Student: The target is the ribonuclease P protein component from Chloroflexota, or possibly one domain of it: MRGEQYLTKNKQYEAVYHNGNYQAGKELVFRILPNGLDFSRCGIVVSRNVGKAVVRNKVKRRVREILGKITLHPGFDIVVIARASAAEAKYSEIKKTAEDILLRAGLLAGEYEGSSSKTD

The starting minibinder has 91 residues: NKRLTPKLKLKVKIEGPGLEMSTDIEVEGDTAEEAADKAEKEFKKFMKEFKKEVKKAKFSKKELKEVKAKYEKVVDEFDFRAAIFQRKFND

Folding the sequences together gives this model.
Amino acid sequence: MRGEQYLTKNKQYEAVYHNGNYQAGKELVFRILPNGLDFSRCGIVVSRNVGKAVVRNKVKRRVREILGKITLHPGFDIVVIARASAAEAKYSEIKKTAEDILLRAGLLAGEYEGSSSKTD
Amino acid sequence: NKRLTPKLKLKVKIEGPGLEMSTDIEVEGDTAEEAADKAEKEFKKFMKEFKKEVKKAKFSKKELKEVKAKYEKVVDEFDFRAAIFQRKFND
Repeated sequence: MRGEQYLTKNKQYEAVYHNGNYQAGKELVFRILPNGLDFSRCGIVVSRNVGKAVVRNKVKRRVREILGKITLHPGFDIVVIARASAAEAKYSEIKKTAEDILLRAGLLAGEYEGSSSKTD
Repeated sequence: NKRLTPKLKLKVKIEGPGLEMSTDIEVEGDTAEEAADKAEKEFKKFMKEFKKEVKKAKFSKKELKEVKAKYEKVVDEFDFRAAIFQRKFND
């Protein structure tokens, strides 16, 4: 996640959950809400079906690492829920799911933003 | 500083065509993880009862697909609520 912030307050998570647009894939669910800022922020929740707290914390760390490698358009607060299948999935599969969701939602930046190269 | 006893209150509602079920979950624990575990047990019991009602309803294939999507959303919501609750009691 370039530029980065993470959601640090429960009120931020609540706002995104209540008002954010729903997008889902195999391993991940996203809730996405415009925030009016010049950067994006992400929070991660892990399904209790993954296991006990230690296992859930390991999955959370992996998902955070994956999201940290994705460049987002600024201006969005995002909550990501990792489903139980995230514990069994390869890193590349989770990353592809996240990228597919973010592309459909219009948040994927960097090469995608420049990939349609504007005609001057 | 006194810590509040971790107490979790949730309303769970799930709908299908011609089928609506809801429950209130209210639990306490010595830790937020323990309280969330208790809530999860009650949530799973409720969702098991919903599955029984879905079987009785004999929904069409299309209706079952819609009910399954709603089921998954309710599970995700429970996971969100439990996580937020546990974050409240983070050190």

Where do they meet?

Tutor: The binder's second helix lies against the target's helical Asn10, Tyr13, Glu14 and Tyr17, and strand residues such as Tyr22 and Val45. Its first helix faces the target's Arg48, Asn49 and Arg56. All structures and binding changes here are computed, not measured.

Student: The first trial is A36G. The binder's Ala36, in the first helix, only grazes the target's Arg48.

Tutor: This is predicted to strengthen binding and becomes the baseline. The backbones of the binder's Gly36 and Glu33 now hydrogen-bond to Arg48. Removing the methyl group probably lets the arginine approach the helix.

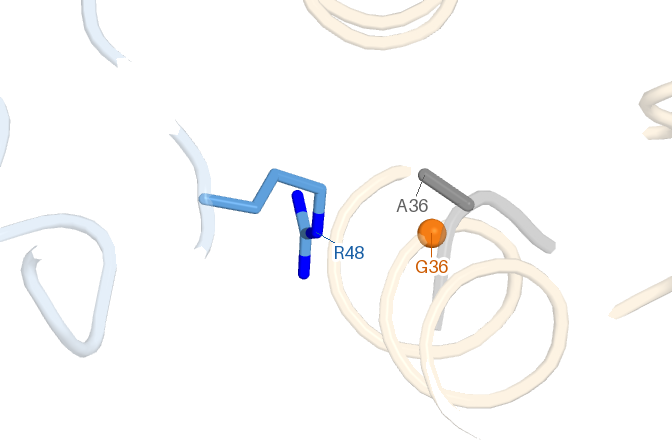
A36G beside target Arg48, with the old side chain gray, the new one orange and target residues blue. These views use one predicted model apiece and draw its polar contacts as dashes; the text goes by what most predictions agree on, which may be fewer bonds.

Student: What about D76S? Asp76, in the second helix, forms a salt bridge with the target's Arg83.

Tutor: Predicted binding is about the same, so Asp76 stays. Serine brushes the target's Tyr17, Tyr22, Val29 and Ile81. The binder's Glu72 picks up the bridge to Arg83, which may compensate.

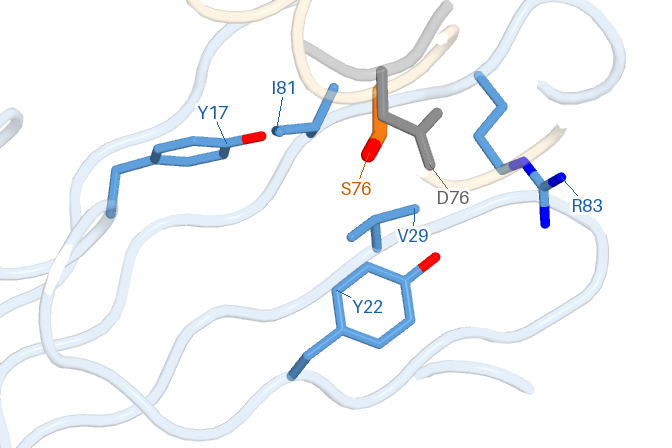
D76S with target Tyr17, Tyr22, Val29, Ile81 and Arg83.

Student: And E40D? Glu40, in the first helix, rests against the target's Arg48 and pairs with its charge.

Tutor: The calculation has no real preference, and the baseline stands. Aspartate keeps both interactions despite being shorter.

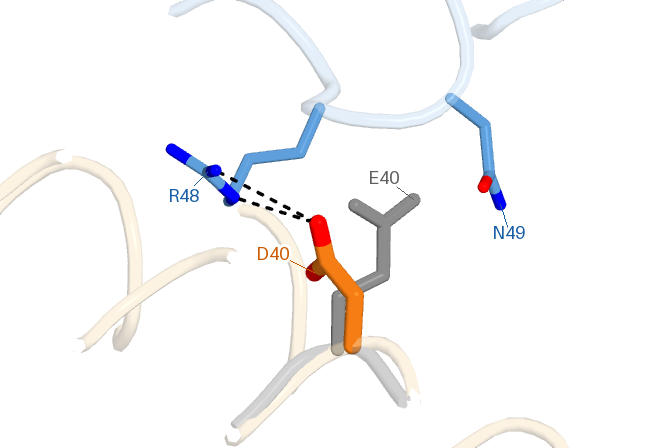
E40D with target Arg48 and Asn49.

Student: How does D76N/R87Q fare? Asp76 pairs with the target's Arg83. Arg87, in the second helix, hydrogen-bonds to the target's Asn10, Tyr13 and Thr8 backbone, and lies against Tyr13.

Tutor: The pair is strongly disfavored by the calculation and is dropped. Asn76 trades the salt bridge for a backbone hydrogen bond to the target's Tyr17, while Gln87 makes only glancing contacts. Losing arginine's reach and hydrogen bonds is a plausible cause, but neither change is tested alone.

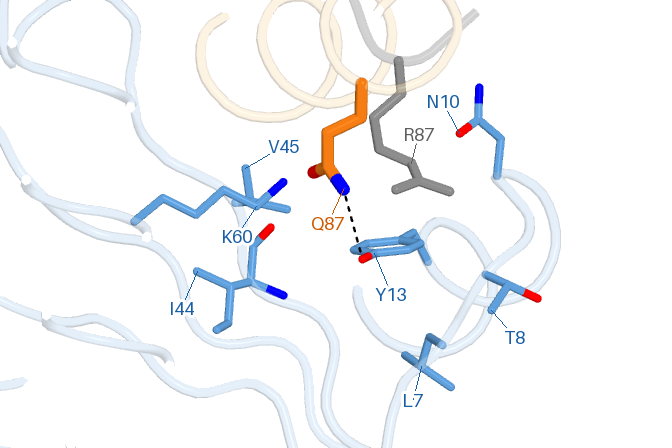
R87Q with target Thr8, Asn10, Tyr13 and Lys60.

Student: Next is E77W/D79T, both in the second helix. Glu77 lies against the target's Tyr17, and Asp79 hydrogen-bonds to the target's Ser47 and Arg48 backbone.

Tutor: The calculation favors this pair, and both join the baseline. Trp77 rests on Tyr17, while Thr79 gives up the hydrogen bonds and sits against the target's Ser47 and Ile81. An aromatic ring and a methyl group may suit these surfaces better than carboxylates, though the credit cannot be divided.

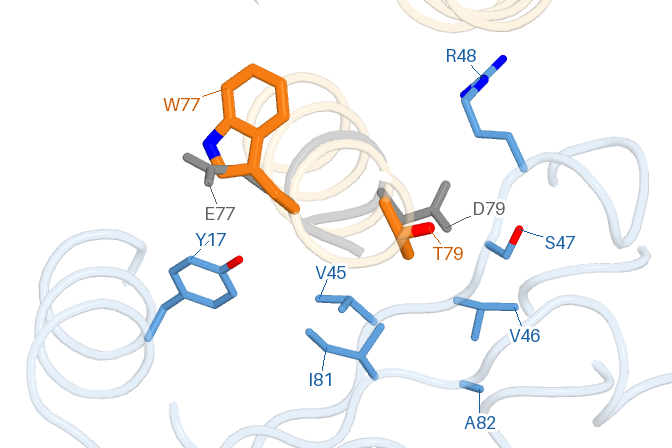
E77W/D79T with target Tyr17, Ser47, Arg48 and Ile81.

Student: What of E33K/E40R? Glu33, in the first helix, forms salt bridges with the target's Arg48 and Arg56 and hydrogen-bonds to its Ala53 backbone. Glu40 now only skims Arg48 and Asn49.

Tutor: Together they are predicted to weaken binding greatly, so neither is kept. Glu33's contacts vanish, and both new side chains put positive charge near Arg48. Repulsion probably adds to the cost of the lost bridges.

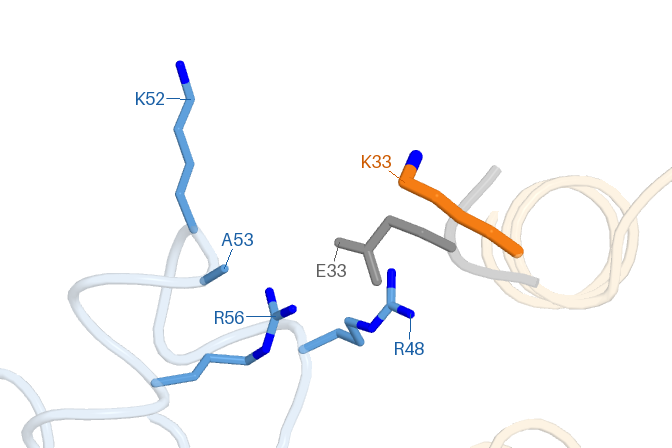
E33K with target Arg48, Lys52, Ala53 and Arg56.

Student: And K88Y? Lys88, in the second helix, has only faint contact with the target's Asn10.

Tutor: Predicted binding hardly moves, and Lys88 remains. Tyrosine makes equally little contact, suggesting a peripheral position.

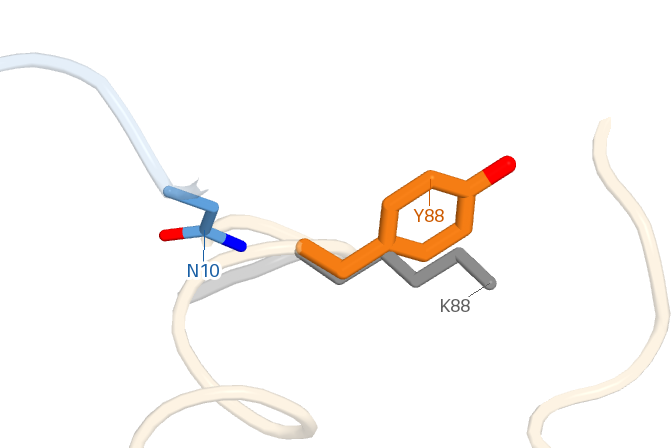
K88Y with target Asn10.

Student: What does Q86E do? Gln86, in the second helix, hydrogen-bonds to the target's Arg48.

Tutor: The calculation rates it about level, so the baseline is unchanged. Glu86 forms salt bridges with the target's Arg48 and Arg56. The binder's Glu33 already pairs with both, so another acid may add little.

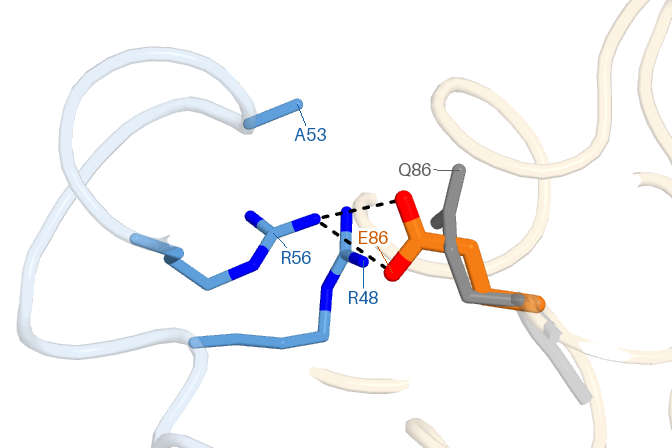
Q86E with target Arg48, Ala53 and Arg56.

Student: What about E40D on the present baseline, where Glu40 just grazes the target's Arg48 and Asn49?

Tutor: Again predicted binding is essentially unchanged, and Glu40 stays. Aspartate lies against Arg48 and restores a salt bridge, but that charge pair apparently earns little.

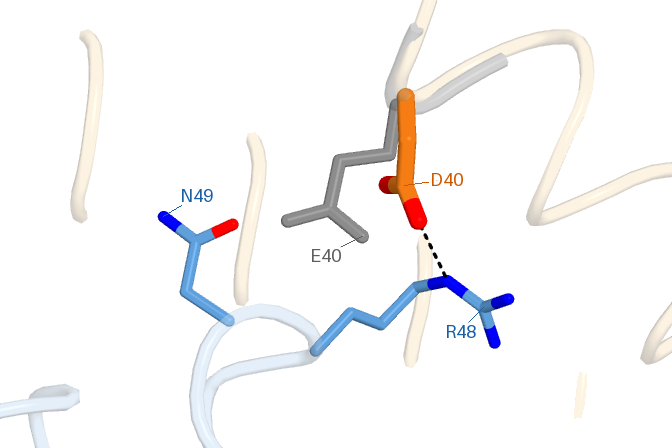
E40D with target Arg48 and Asn49.

Student: Then E33T, replacing the glutamate that bridges the target's Arg48 and Arg56?

Tutor: It is predicted to weaken binding and is set aside. Threonine keeps the backbone hydrogen bond to Arg48 but loses the salt bridges and the contact with the target's Ala53. The binder's Gln86 also lets go of Arg48. This single change suggests the glutamate side chain itself matters.

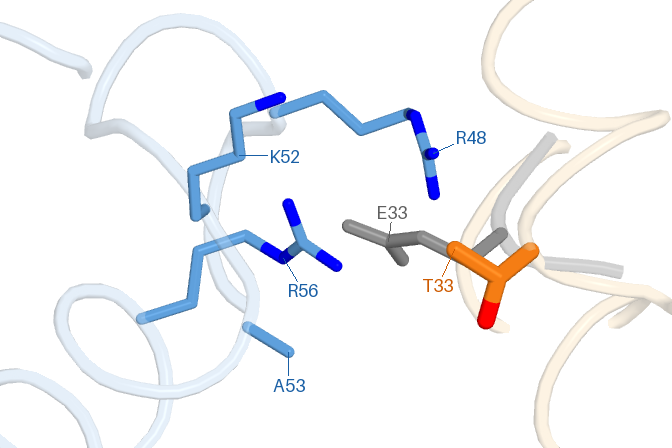
E33T with target Arg48, Lys52, Ala53 and Arg56.

Student: How about F80M? Phe80, in the second helix, nestles against the target's Tyr13, Glu14, Tyr17 and Val79.

Tutor: The calculation disfavors it, so Phe80 stays. Methionine still reaches both tyrosines and Val79, exchanging Glu14 for the target's Val45. A flat, rigid ring probably fits among the tyrosines better than a flexible chain.

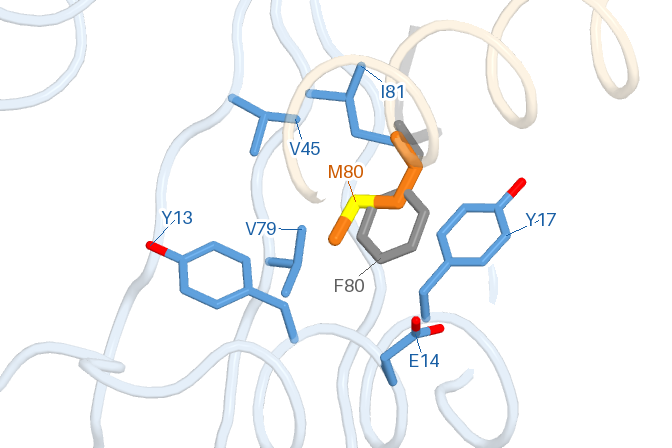
F80M with target Tyr13, Glu14, Tyr17, Val45 and Val79.

Student: And E33H/R81N? Glu33 pairs with the target's Arg48 and Arg56, and Arg81, in the second helix, with the target's Glu14.

Tutor: Binding is predicted to weaken sharply, and both changes are discarded. His33 only brushes Arg48, and Asn81 has no lasting contact. Both helices lose salt bridges, which likely explains the result, although Arg81's share is unknown.

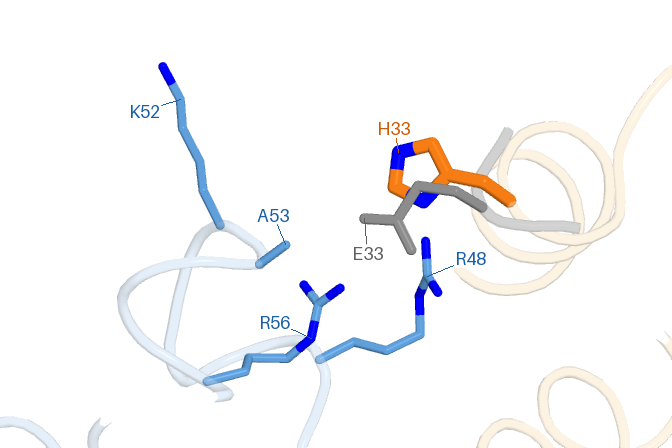
E33H with target Arg48, Lys52, Ala53 and Arg56.

Student: What happens with D76Y, at the aspartate paired with the target's Arg83?

Tutor: It is heavily disfavored by the calculation, and Asp76 remains. Tyrosine presses against the target's Tyr17, Tyr22, Val29 and Ile81, but the binder's Lys73 loses the target's Tyr22, and its Thr79 loses Ile81. Since serine is tolerated, crowding seems a likelier cause than the missing charge alone.

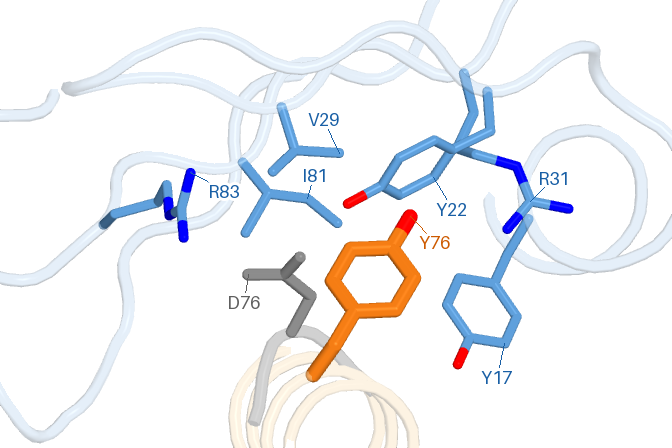
D76Y with target Tyr17, Tyr22, Val29, Ile81 and Arg83.

Student: And E72Q? Glu72, in the second helix, sits just within reach of the target's Arg83.

Tutor: The calculation is indifferent, so the baseline holds. Glutamine rests against Arg83, and the charge here seems dispensable while the binder has Asp76.

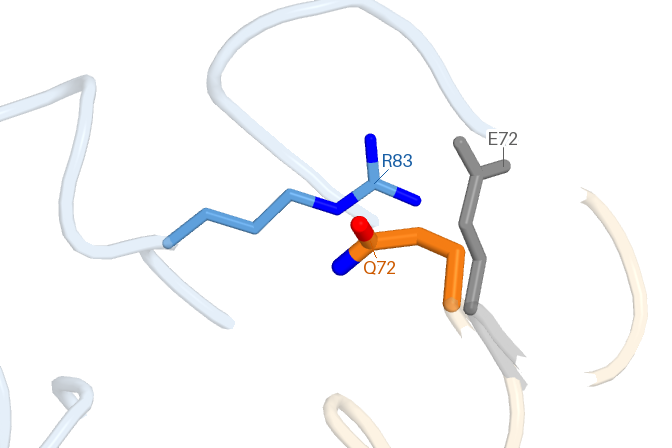
E72Q with target Arg83.

Student: What about D37Q/W77L? Asp37, in the first helix, forms a salt bridge with the target's Arg48, and Trp77 lies on the target's Tyr17.

Tutor: This combination is predicted to weaken binding and is not kept. Gln37 makes no steady contact, Leu77 only skims the target's Tyr17 and Arg31, and the binder's Glu33 loses its bridge to the target's Arg56. The lost charge, the lost ring or both could be responsible.

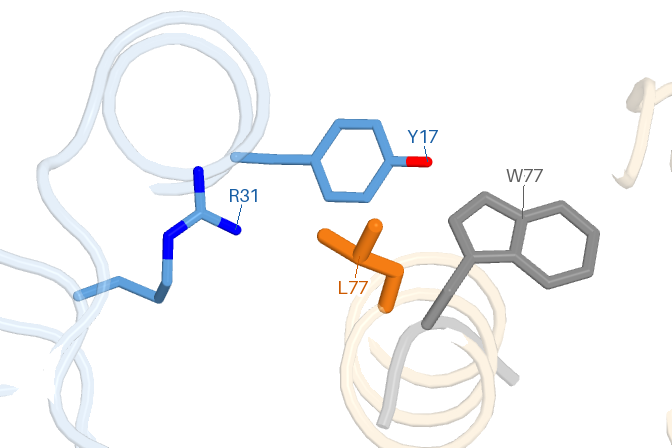
W77L with target Tyr17 and Arg31.

Student: How does E40P fare, given Glu40's light contact with the target's Arg48 and Asn49?

Tutor: The calculation strongly disfavors it, leaving the baseline in place. Proline lies against Arg48, so the contacts do not explain the result. It lacks a backbone NH and probably distorts the first helix.

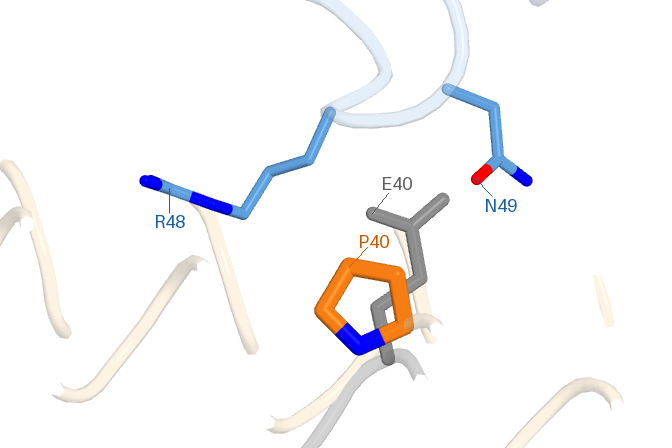
E40P with target Arg48 and Asn49.

Student: And E40N, from the same glutamate beside the target's Arg48 and Asn49?

Tutor: This change is predicted to strengthen binding and enters the baseline. Asn40 rests against Arg48 and hydrogen-bonds to Asn49, while the binder's Lys44 loses its own bond to Asn49. Similarly sized aspartate brings no gain, so the amide, which both donates and accepts hydrogen bonds, probably makes the difference.

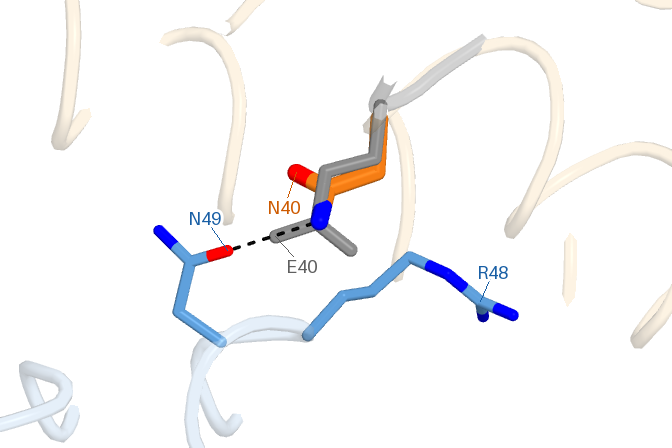
E40N with target Arg48 and Asn49.

Student: Which design is best overall?

Tutor: The one carrying A36G/E40N/E77W/D79T: NKRLTPKLKLKVKIEGPGLEMSTDIEVEGDTAEEAGDKANKEFKKFMKEFKKEVKKAKFSKKELKEVKAKYEKVVDWFTFRAAIFQRKFND

It is predicted to bind far more strongly than the start, and its modelled interface is confident.

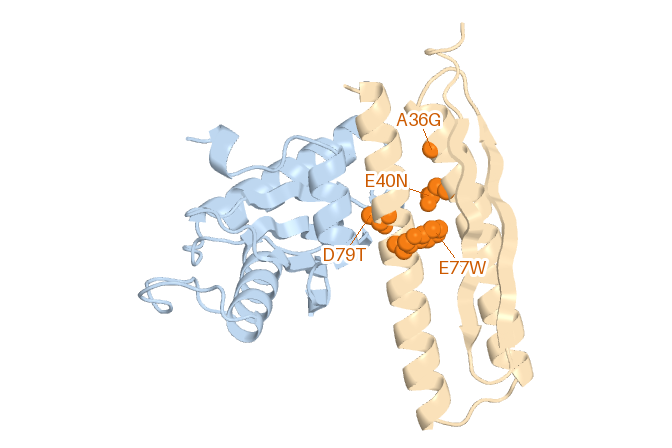
The final complex, with the target pale blue, the binder pale orange and side chains that differ from the start as orange spheres.

Student: So what does this target want from a binder?

Tutor: Around the target's Arg48, Asn49 and Arg56, the predictions favor glutamate at binder position 33, glycine at 36 to expose the backbone, and asparagine at 40. Against the target's Tyr13 and Tyr17, they favor phenylalanine at 80. Trp77 and Thr79 are favored as a pair, meeting the target's Tyr17 and Ile81 respectively.

The binder's Asp37, Arg81 and Arg87 look worth keeping, though each is changed only alongside another residue. Its Ala83 and Ile84 also pack into the interface but are untested. Position 76 appears to need a small side chain, while 72, 86 and 88 tolerate the changes tried.

The predictions argue against removing the acid at 33, putting positive charges at 33 and 40 together, placing proline at 40, or adding bulk at 76. Extra salt bridges to the target's Arg48 bring no clear predicted gain.